Student: What is the target, and where is its binding site?

Tutor: It is phosphoribosyl-AMP cyclohydrolase from Hyphomicrobiales, an enzyme of histidine biosynthesis. The site spans the end of a helix, nearby loops and several strands.

Student: The target sequence is: MTETIETTRSFEPRFSPDGLIPAIVTDRRTGDVLMFAYMNKEALDETIASGIAHFWSRSRGKLWKKGEESGNLLQVADIRTDCDQDVVWLAADVQGDGVACHTGARSCFYRRVVQRPSGEPALEFADLPSPKETSK

The starting minibinder, with 73 residues, is: GKEKLFLKELRKYHERIKKHFSKKEAEKQERAYLEILSKSKSMKDILRRFEESPDMVGLILNTRILIAKYLNQ

Modelled complex:
Amino acid sequence: MTETIETTRSFEPRFSPDGLIPAIVTDRRTGDVLMFAYMNKEALDETIASGIAHFWSRSRGKLWKKGEESGNLLQVADIRTDCDQDVVWLAADVQGDGVACHTGARSCFYRRVVQRPSGEPALEFADLPSPKETSK
Amino acid sequence: GKEKLFLKELRKYHERIKKHFSKKEAEKQERAYLEILSKSKSMKDILRRFEESPDMVGLILNTRILIAKYLNQ
Repeated sequence: MTETIETTRSFEPRFSPDGLIPAIVTDRRTGDVLMFAYMNKEALDETIASGIAHFWSRSRGKLWKKGEESGNLLQVADIRTDCDQDVVWLAADVQGDGVACHTGARSCFYRRVVQRPSGEPALEFADLPSPKETSK
Repeated sequence: GKEKLFLKELRKYHERIKKHFSKKEAEKQERAYLEILSKSKSMKDILRRFEESPDMVGLILNTRILIAKYLNQ
């Protein structure tokens, strides 16, 4: 039945030697990338079971429920994995005030890489716009 | 029948997600959940209404899984 990781119907997430799998989070409504983080097995299992995004904090060595203190929980509508099953992709809505980044930005990818006239790379602040809707 | 089993399992997921919200938010979640169920005519109608609800997003994944389980039997 199962021929290869790329053809199987089994969910076989490929954790790194440190027990982690990368997670990409996009805004379900727009497809915009909001953040990137890591999950261990416990975080992935809880995310699936609860519908609320959980991650693993490498710096603190503990489970991390995104938005627990701010109220900006990520409600997960869909989870996909890549061809090798070594990355997961969460399509989510950000609850609360709608910001996914602790800096207050809508997306953690709020800076664009640009080139200075001197030729060296630099950063330009360019947060992603909020989706169109009748709200503030 | 299948609908009763579907609803029983869906309730378990709903109870699990509510544990992650404050008491006030969980009460809001409960009201939205019951309203949608009362208006829905089928399992797929429930999923559609969850997809349209700002409050029910975290139930979408598992509702889809349950629908596949009970329609693929």

Tutor: All structures and binding outcomes here are predictions, with no measured affinities behind them. Each round edits the template, meaning the best design so far.

Student: What does p.Ile17Leu do in the binder's first helix?

Tutor: Predicted affinity is essentially unchanged. Isoleucine rests against target Ser50 and Ile52, while leucine keeps only Ile52, so that Ser50 contact seems dispensable. The template stays.

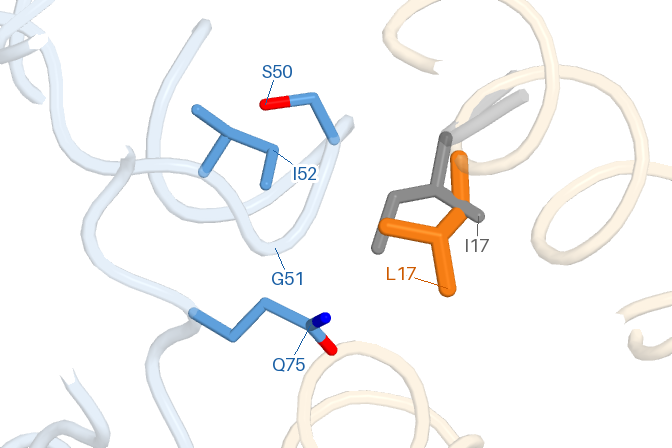
Binder edit p.Ile17Leu near target Ser50 and Ile52, with the old side chain gray, the new one orange and target residues blue. The close-ups each come from a single predicted structure, whose polar contacts are dashed; a bond that most other predictions lack is treated as absent in the text.

Student: And p.Ile60Leu, in helix 4?

Tutor: Predicted affinity holds level. Both isomers lie against target Ala77, and although binder Leu61 gains contact with target Ile48, the edit is not kept.

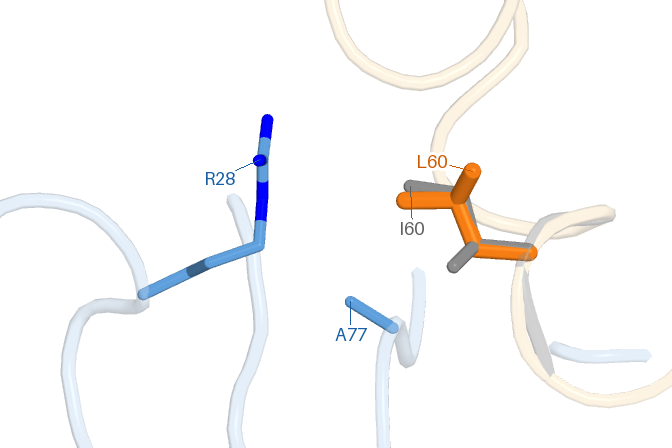
Edit p.Ile60Leu near target Arg28 and Ala77.

Student: What about p.Met56Ser, in the loop before helix 4?

Tutor: It is predicted to diminish binding. Methionine only grazes target Gln75, and serine makes no lasting contact. Elsewhere, binder Leu61 gains target Ile48 but loses its backbone hydrogen bond to target Ala77, and helix 1 loses some packing. A larger hydrophobic residue may help position the binder's contacts.

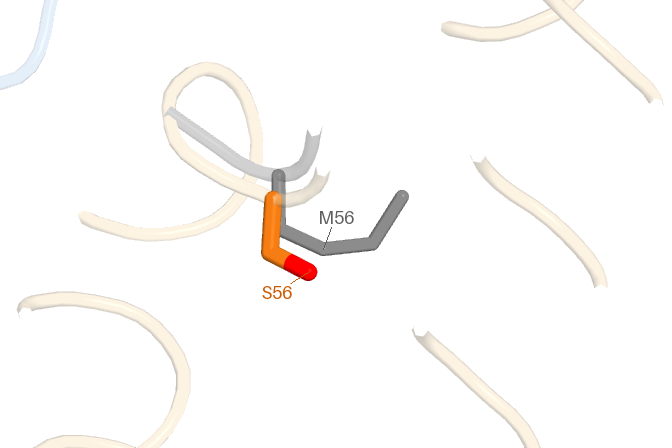
Edit p.Met56Ser, with no target residue close enough to draw.

Student: How does p.Phe21Asp fare, in the loop after helix 1?

Tutor: Predicted affinity decreases sharply. The ring covers target Ile52, Leu73 and Gln75, whereas aspartate yields no reliable bound model. A small, charged group probably suits this largely hydrophobic patch poorly.

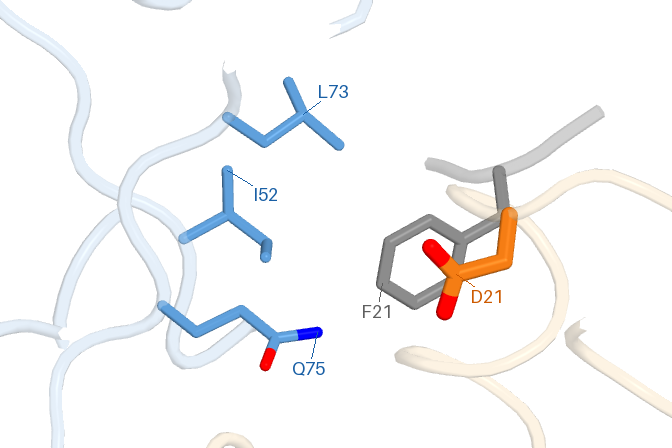
Edit p.Phe21Asp beside target Ile52, Leu73 and Gln75.

Student: And p.Glu30Asp, in helix 2?

Tutor: Predicted affinity increases, and this becomes the template. Neither acid touches the target consistently, so the contacts leave the gain unexplained.

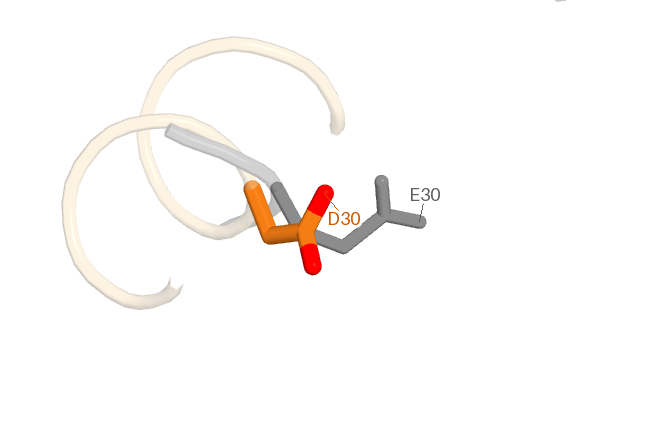
Edit p.Glu30Asp, with no target residue within drawing range.

Student: What comes of p.Leu61Phe, in helix 4?

Tutor: Predicted affinity barely moves. Leucine sits against target Ile79; phenylalanine also reaches Asp78 and forms a backbone hydrogen bond with Ala77. Either hydrophobic side chain seems to fit, and leucine stays.

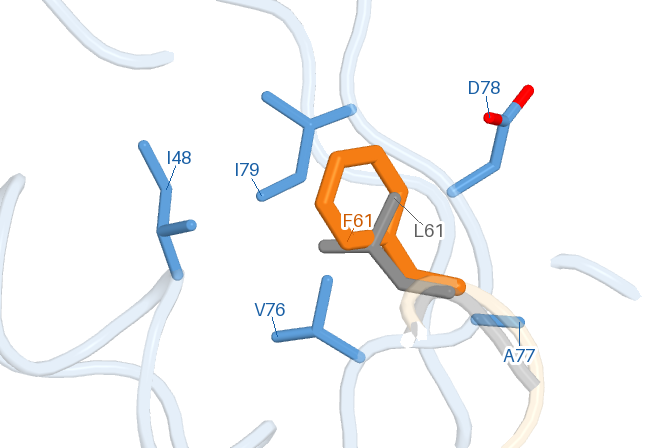
Edit p.Leu61Phe beside target Ala77, Asp78 and Ile79.

Student: And p.Gly58Phe, in the same helix?

Tutor: It is predicted to diminish binding severely. Glycine's backbone hydrogen-bonds to target Gln75, and with phenylalanine the complex cannot be modelled confidently. Such a close approach likely leaves no room for a ring.

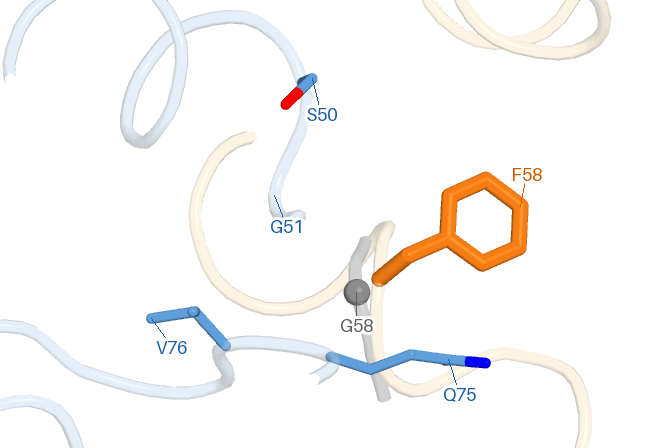
Edit p.Gly58Phe near target Gly51 and Gln75.

Student: What if p.Glu25Arg in helix 2 joins p.Gly58Ala, p.Leu61Phe and p.Asn62Ile in helix 4?

Tutor: Together they decrease predicted affinity. Binder Arg25 only brushes the target, like the glutamate, and Phe61 extends its packing to target Ile48 and Asp78. Ala58 trades the bond to target Gln75 for contact with target Gly51, while Ile62 loses the bond to target Ile48's backbone. The lost bonds may matter, but this round cannot apportion blame.

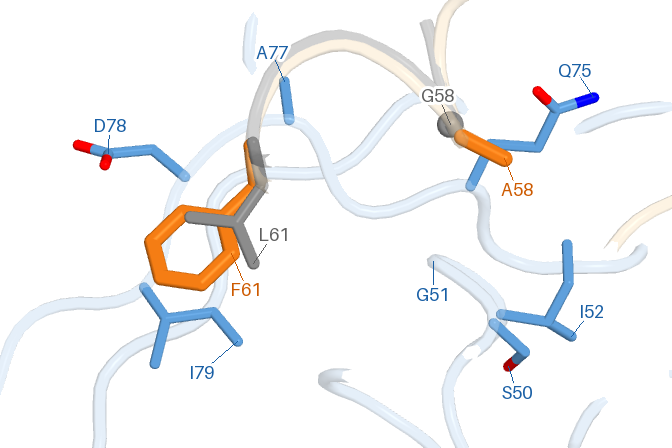
Edits p.Leu61Phe and p.Gly58Ala near target Gly51, Gln75, Asp78 and Ile79.

Student: What about p.Glu25Asp alone?

Tutor: No real change in affinity is predicted. Both acids merely skim target Gln95, suggesting a peripheral position. The template stands.

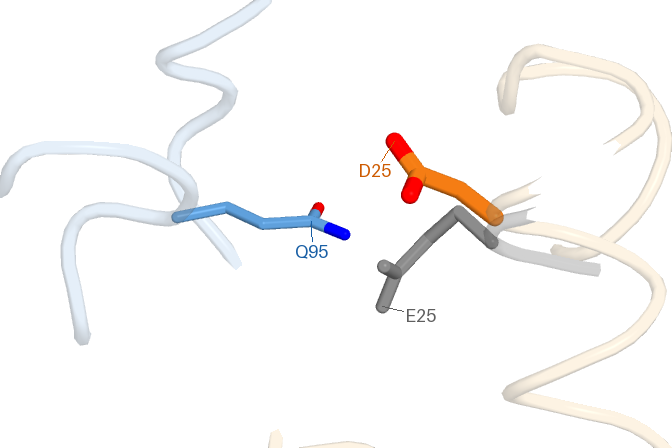
Edit p.Glu25Asp near target Gln95.

Student: And p.Val57Ala, early in helix 4?

Tutor: This is predicted to boost binding, and it is carried forward. Valine presses against target Arg28, Gln75, Ala77 and Asp93. Alanine keeps only the Asp93 packing, but its backbone and that of binder Asp55 now hydrogen-bond to target Gln75. Less bulk may let the main chain settle closer.

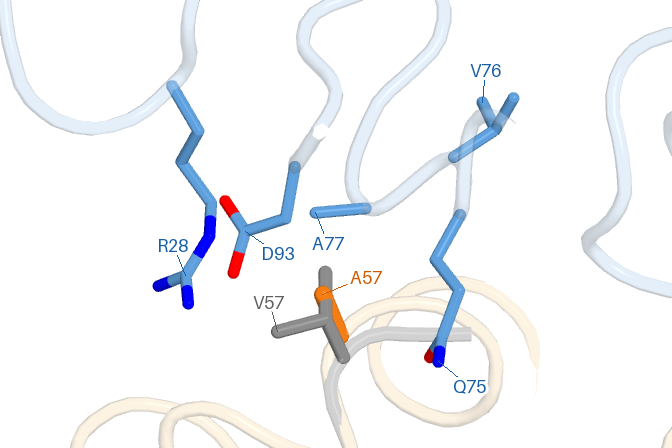
Edit p.Val57Ala among target Arg28, Gln75, Ala77 and Asp93.

Student: What happens with p.Glu9Asp and p.Ile17Thr in helix 1, plus p.Gln29Ile in helix 2 and p.Ala57Thr?

Tutor: Predicted affinity decreases. Position 9 stays out of contact, Ile29 loses a faint touch, and Thr17 hydrogen-bonds to target Ser50's backbone. Thr57 restores valine-like packing and bonds to target Arg28 and Asp93, yet binder residues 55 and 57 lose their backbone bonds to target Gln75. That fits a preference for a small residue at 57, though no edit is isolated.

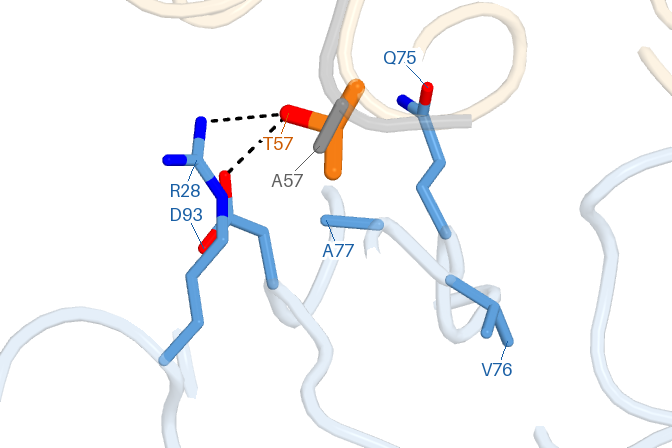
Edit p.Ala57Thr among target Arg28, Gln75, Ala77 and Asp93.

Student: How does p.Asn62Ile do by itself?

Tutor: Predicted affinity decreases steeply. Asparagine hydrogen-bonds to the backbone of target Ile48, in a helix, while isoleucine makes no stable contact. Its hydrocarbon side chain cannot replace the amide, which probably strands that backbone group without a partner.

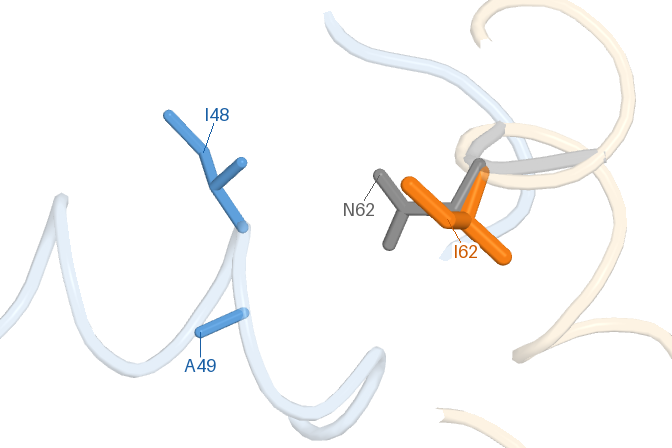
Edit p.Asn62Ile beside target Ile48 and Ala49.

Student: And p.Ile17Asn?

Tutor: Predicted affinity is about the same, so isoleucine stays. Packing against target Ser50, Gly51 and Ile52 gives way to hydrogen bonds with Ser50's backbone and Gln75, while binder Ala57 loses its Gln75 bond. The gains and losses may cancel.

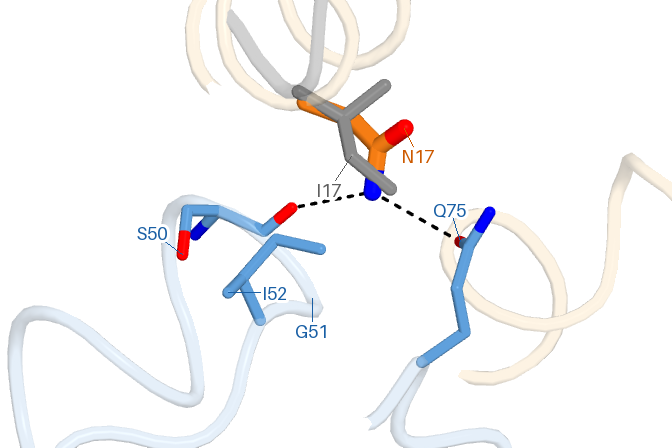
Edit p.Ile17Asn near target Ser50, Ile52 and Gln75.

Student: What about p.Ile17Arg?

Tutor: It is predicted neither to boost nor to diminish binding appreciably, and is not adopted. Arginine retains packing with target Ser50 and Ile52 and adds a hydrogen bond to Gln75. This spot apparently accepts quite different chemistries.

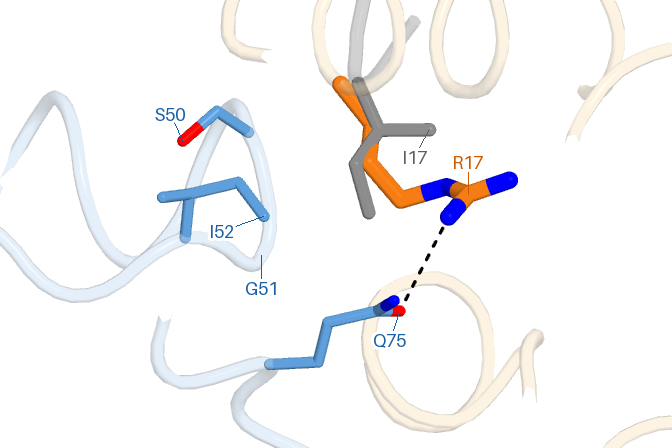
Edit p.Ile17Arg near target Ser50, Ile52 and Gln75.

Student: Suppose p.Ile17Asn comes with p.Gln29Arg, p.Met56Leu and, in helix 4, p.Ile67Leu?

Tutor: Predicted affinity increases, and all four enter the template. Asn17 bonds to target Ser50 and Gln75 while still touching Ile52, and Arg29 turns a glancing contact into a hydrogen bond with target Gln95. Leu56 still grazes the target, and position 67 remains clear of it. Binder Arg64 gains a bond to target Ala77's backbone, while Ala57 loses its Gln75 bond. Asn17 alone is neutral, so the other edits or the combination presumably matter.

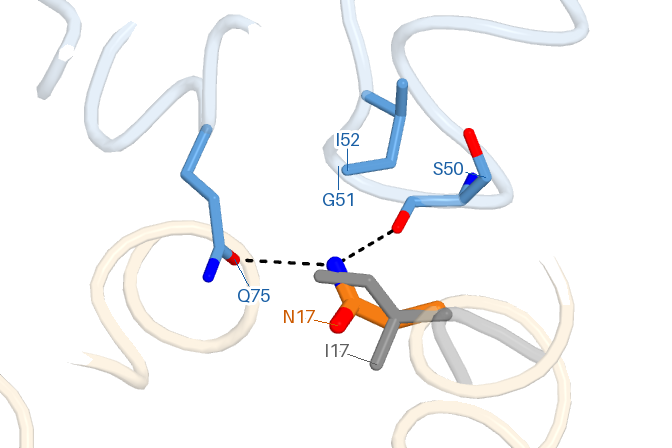
Edit p.Ile17Asn, one of four in this round, near target Ser50, Ile52 and Gln75.

Student: What does p.Arg64Ser do in helix 4?

Tutor: It is predicted to diminish binding and is dropped. Arginine forms a salt bridge with target Asp78 besides bonding to Ala77's backbone. Serine makes neither contact, probably because it lacks both the reach and the charge.

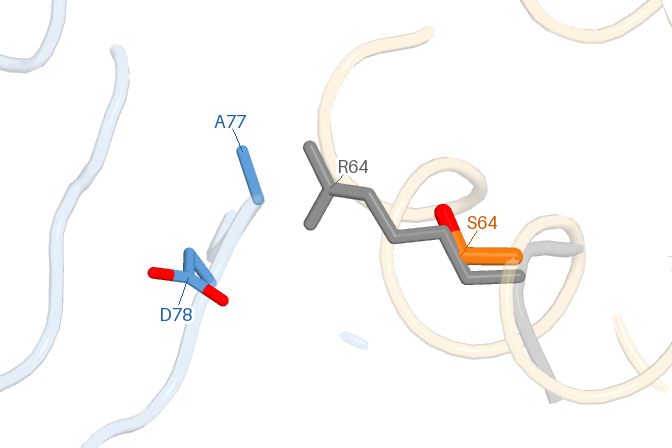
Edit p.Arg64Ser beside target Ala77 and Asp78.

Student: And p.Asn17Gln?

Tutor: A large decrease in affinity is predicted. The longer amide keeps the target Ser50 bond and Ile52 packing but loses Gln75, to which binder Ala57 bonds again. The contacts don't explain so big a drop, especially as earlier templates manage without that bond from position 17.

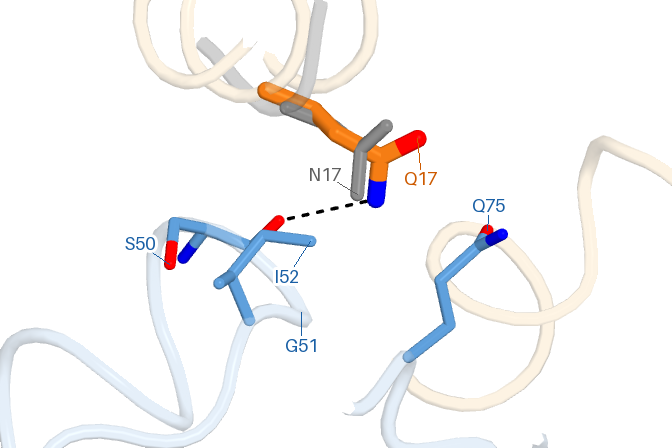
Edit p.Asn17Gln near target Ser50, Ile52 and Gln75.

Student: How about p.Glu51Tyr, in the binder's third helix?

Tutor: Predicted affinity decreases, though both residues make the same backbone hydrogen bond to target Arg28. Losing a negative charge near that arginine might matter, but the contacts show no cause.

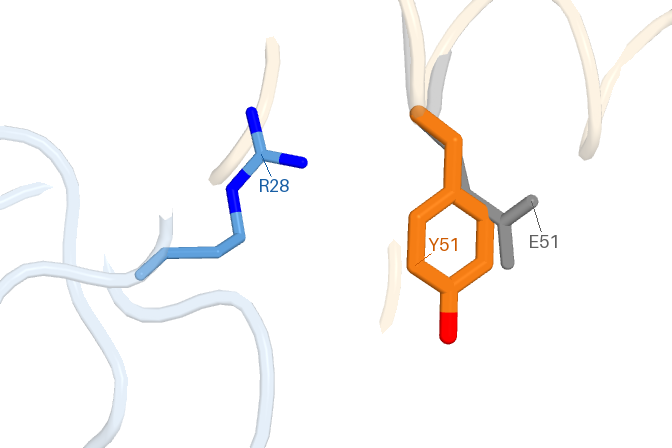
Edit p.Glu51Tyr near target Arg28.

Student: And p.Asn17Ala?

Tutor: This edit is predicted to diminish binding. Alanine barely reaches target Ser50, giving up both hydrogen bonds and the Ile52 packing, while binder Arg29 switches from target Gln95 to Gln75. A methyl group is perhaps too small to offer either kind of contact.

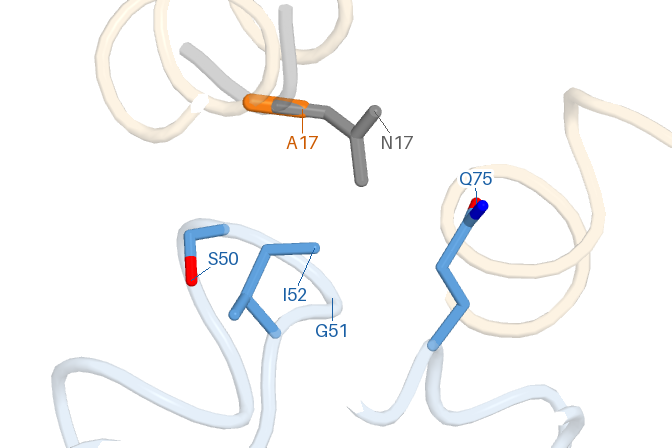
Edit p.Asn17Ala near target Ser50, Ile52 and Gln75.

Student: Which design is best overall?

Tutor: The one carrying p.Ile17Asn, p.Gln29Arg, p.Glu30Asp, p.Met56Leu, p.Val57Ala and p.Ile67Leu. Its predicted affinity is far above the start's, and its interface is modelled with confidence.

Its sequence is: GKEKLFLKELRKYHERNKKHFSKKEAEKRDRAYLEILSKSKSMKDILRRFEESPDLAGLILNTRILLAKYLNQ

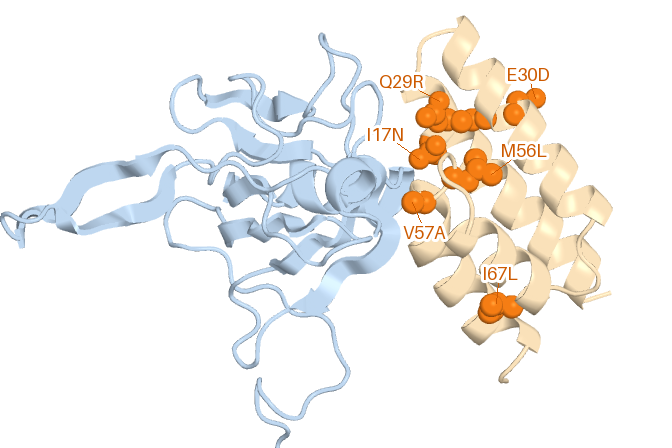
The final complex, with the target pale blue, the binder pale orange and side chains that differ from the start as orange spheres.

Student: So what does this target want from a binder?

Tutor: The predictions favor a hydrophobic ring at binder position 21, over target Ile52 and Leu73. In helix 4, they favor small residues at 57 and 58 near target Gln75, hydrophobic ones at 60 and 61 against target Ala77 and Ile79, asparagine at 62 for target Ile48's backbone, and arginine at 64 for target Asp78. Binder Arg16 pairs with target Glu46 and His20 bonds to target Lys65, though neither is varied.

Position 17 accepts several side chains, but in the final setting asparagine beats glutamine and alanine. Aspartate is preferred at 30 and glutamate over tyrosine at 51, for unclear reasons. The predictions argue against aspartate at 21, bulk at 57 or 58, isoleucine at 62, and serine at 56 or 64.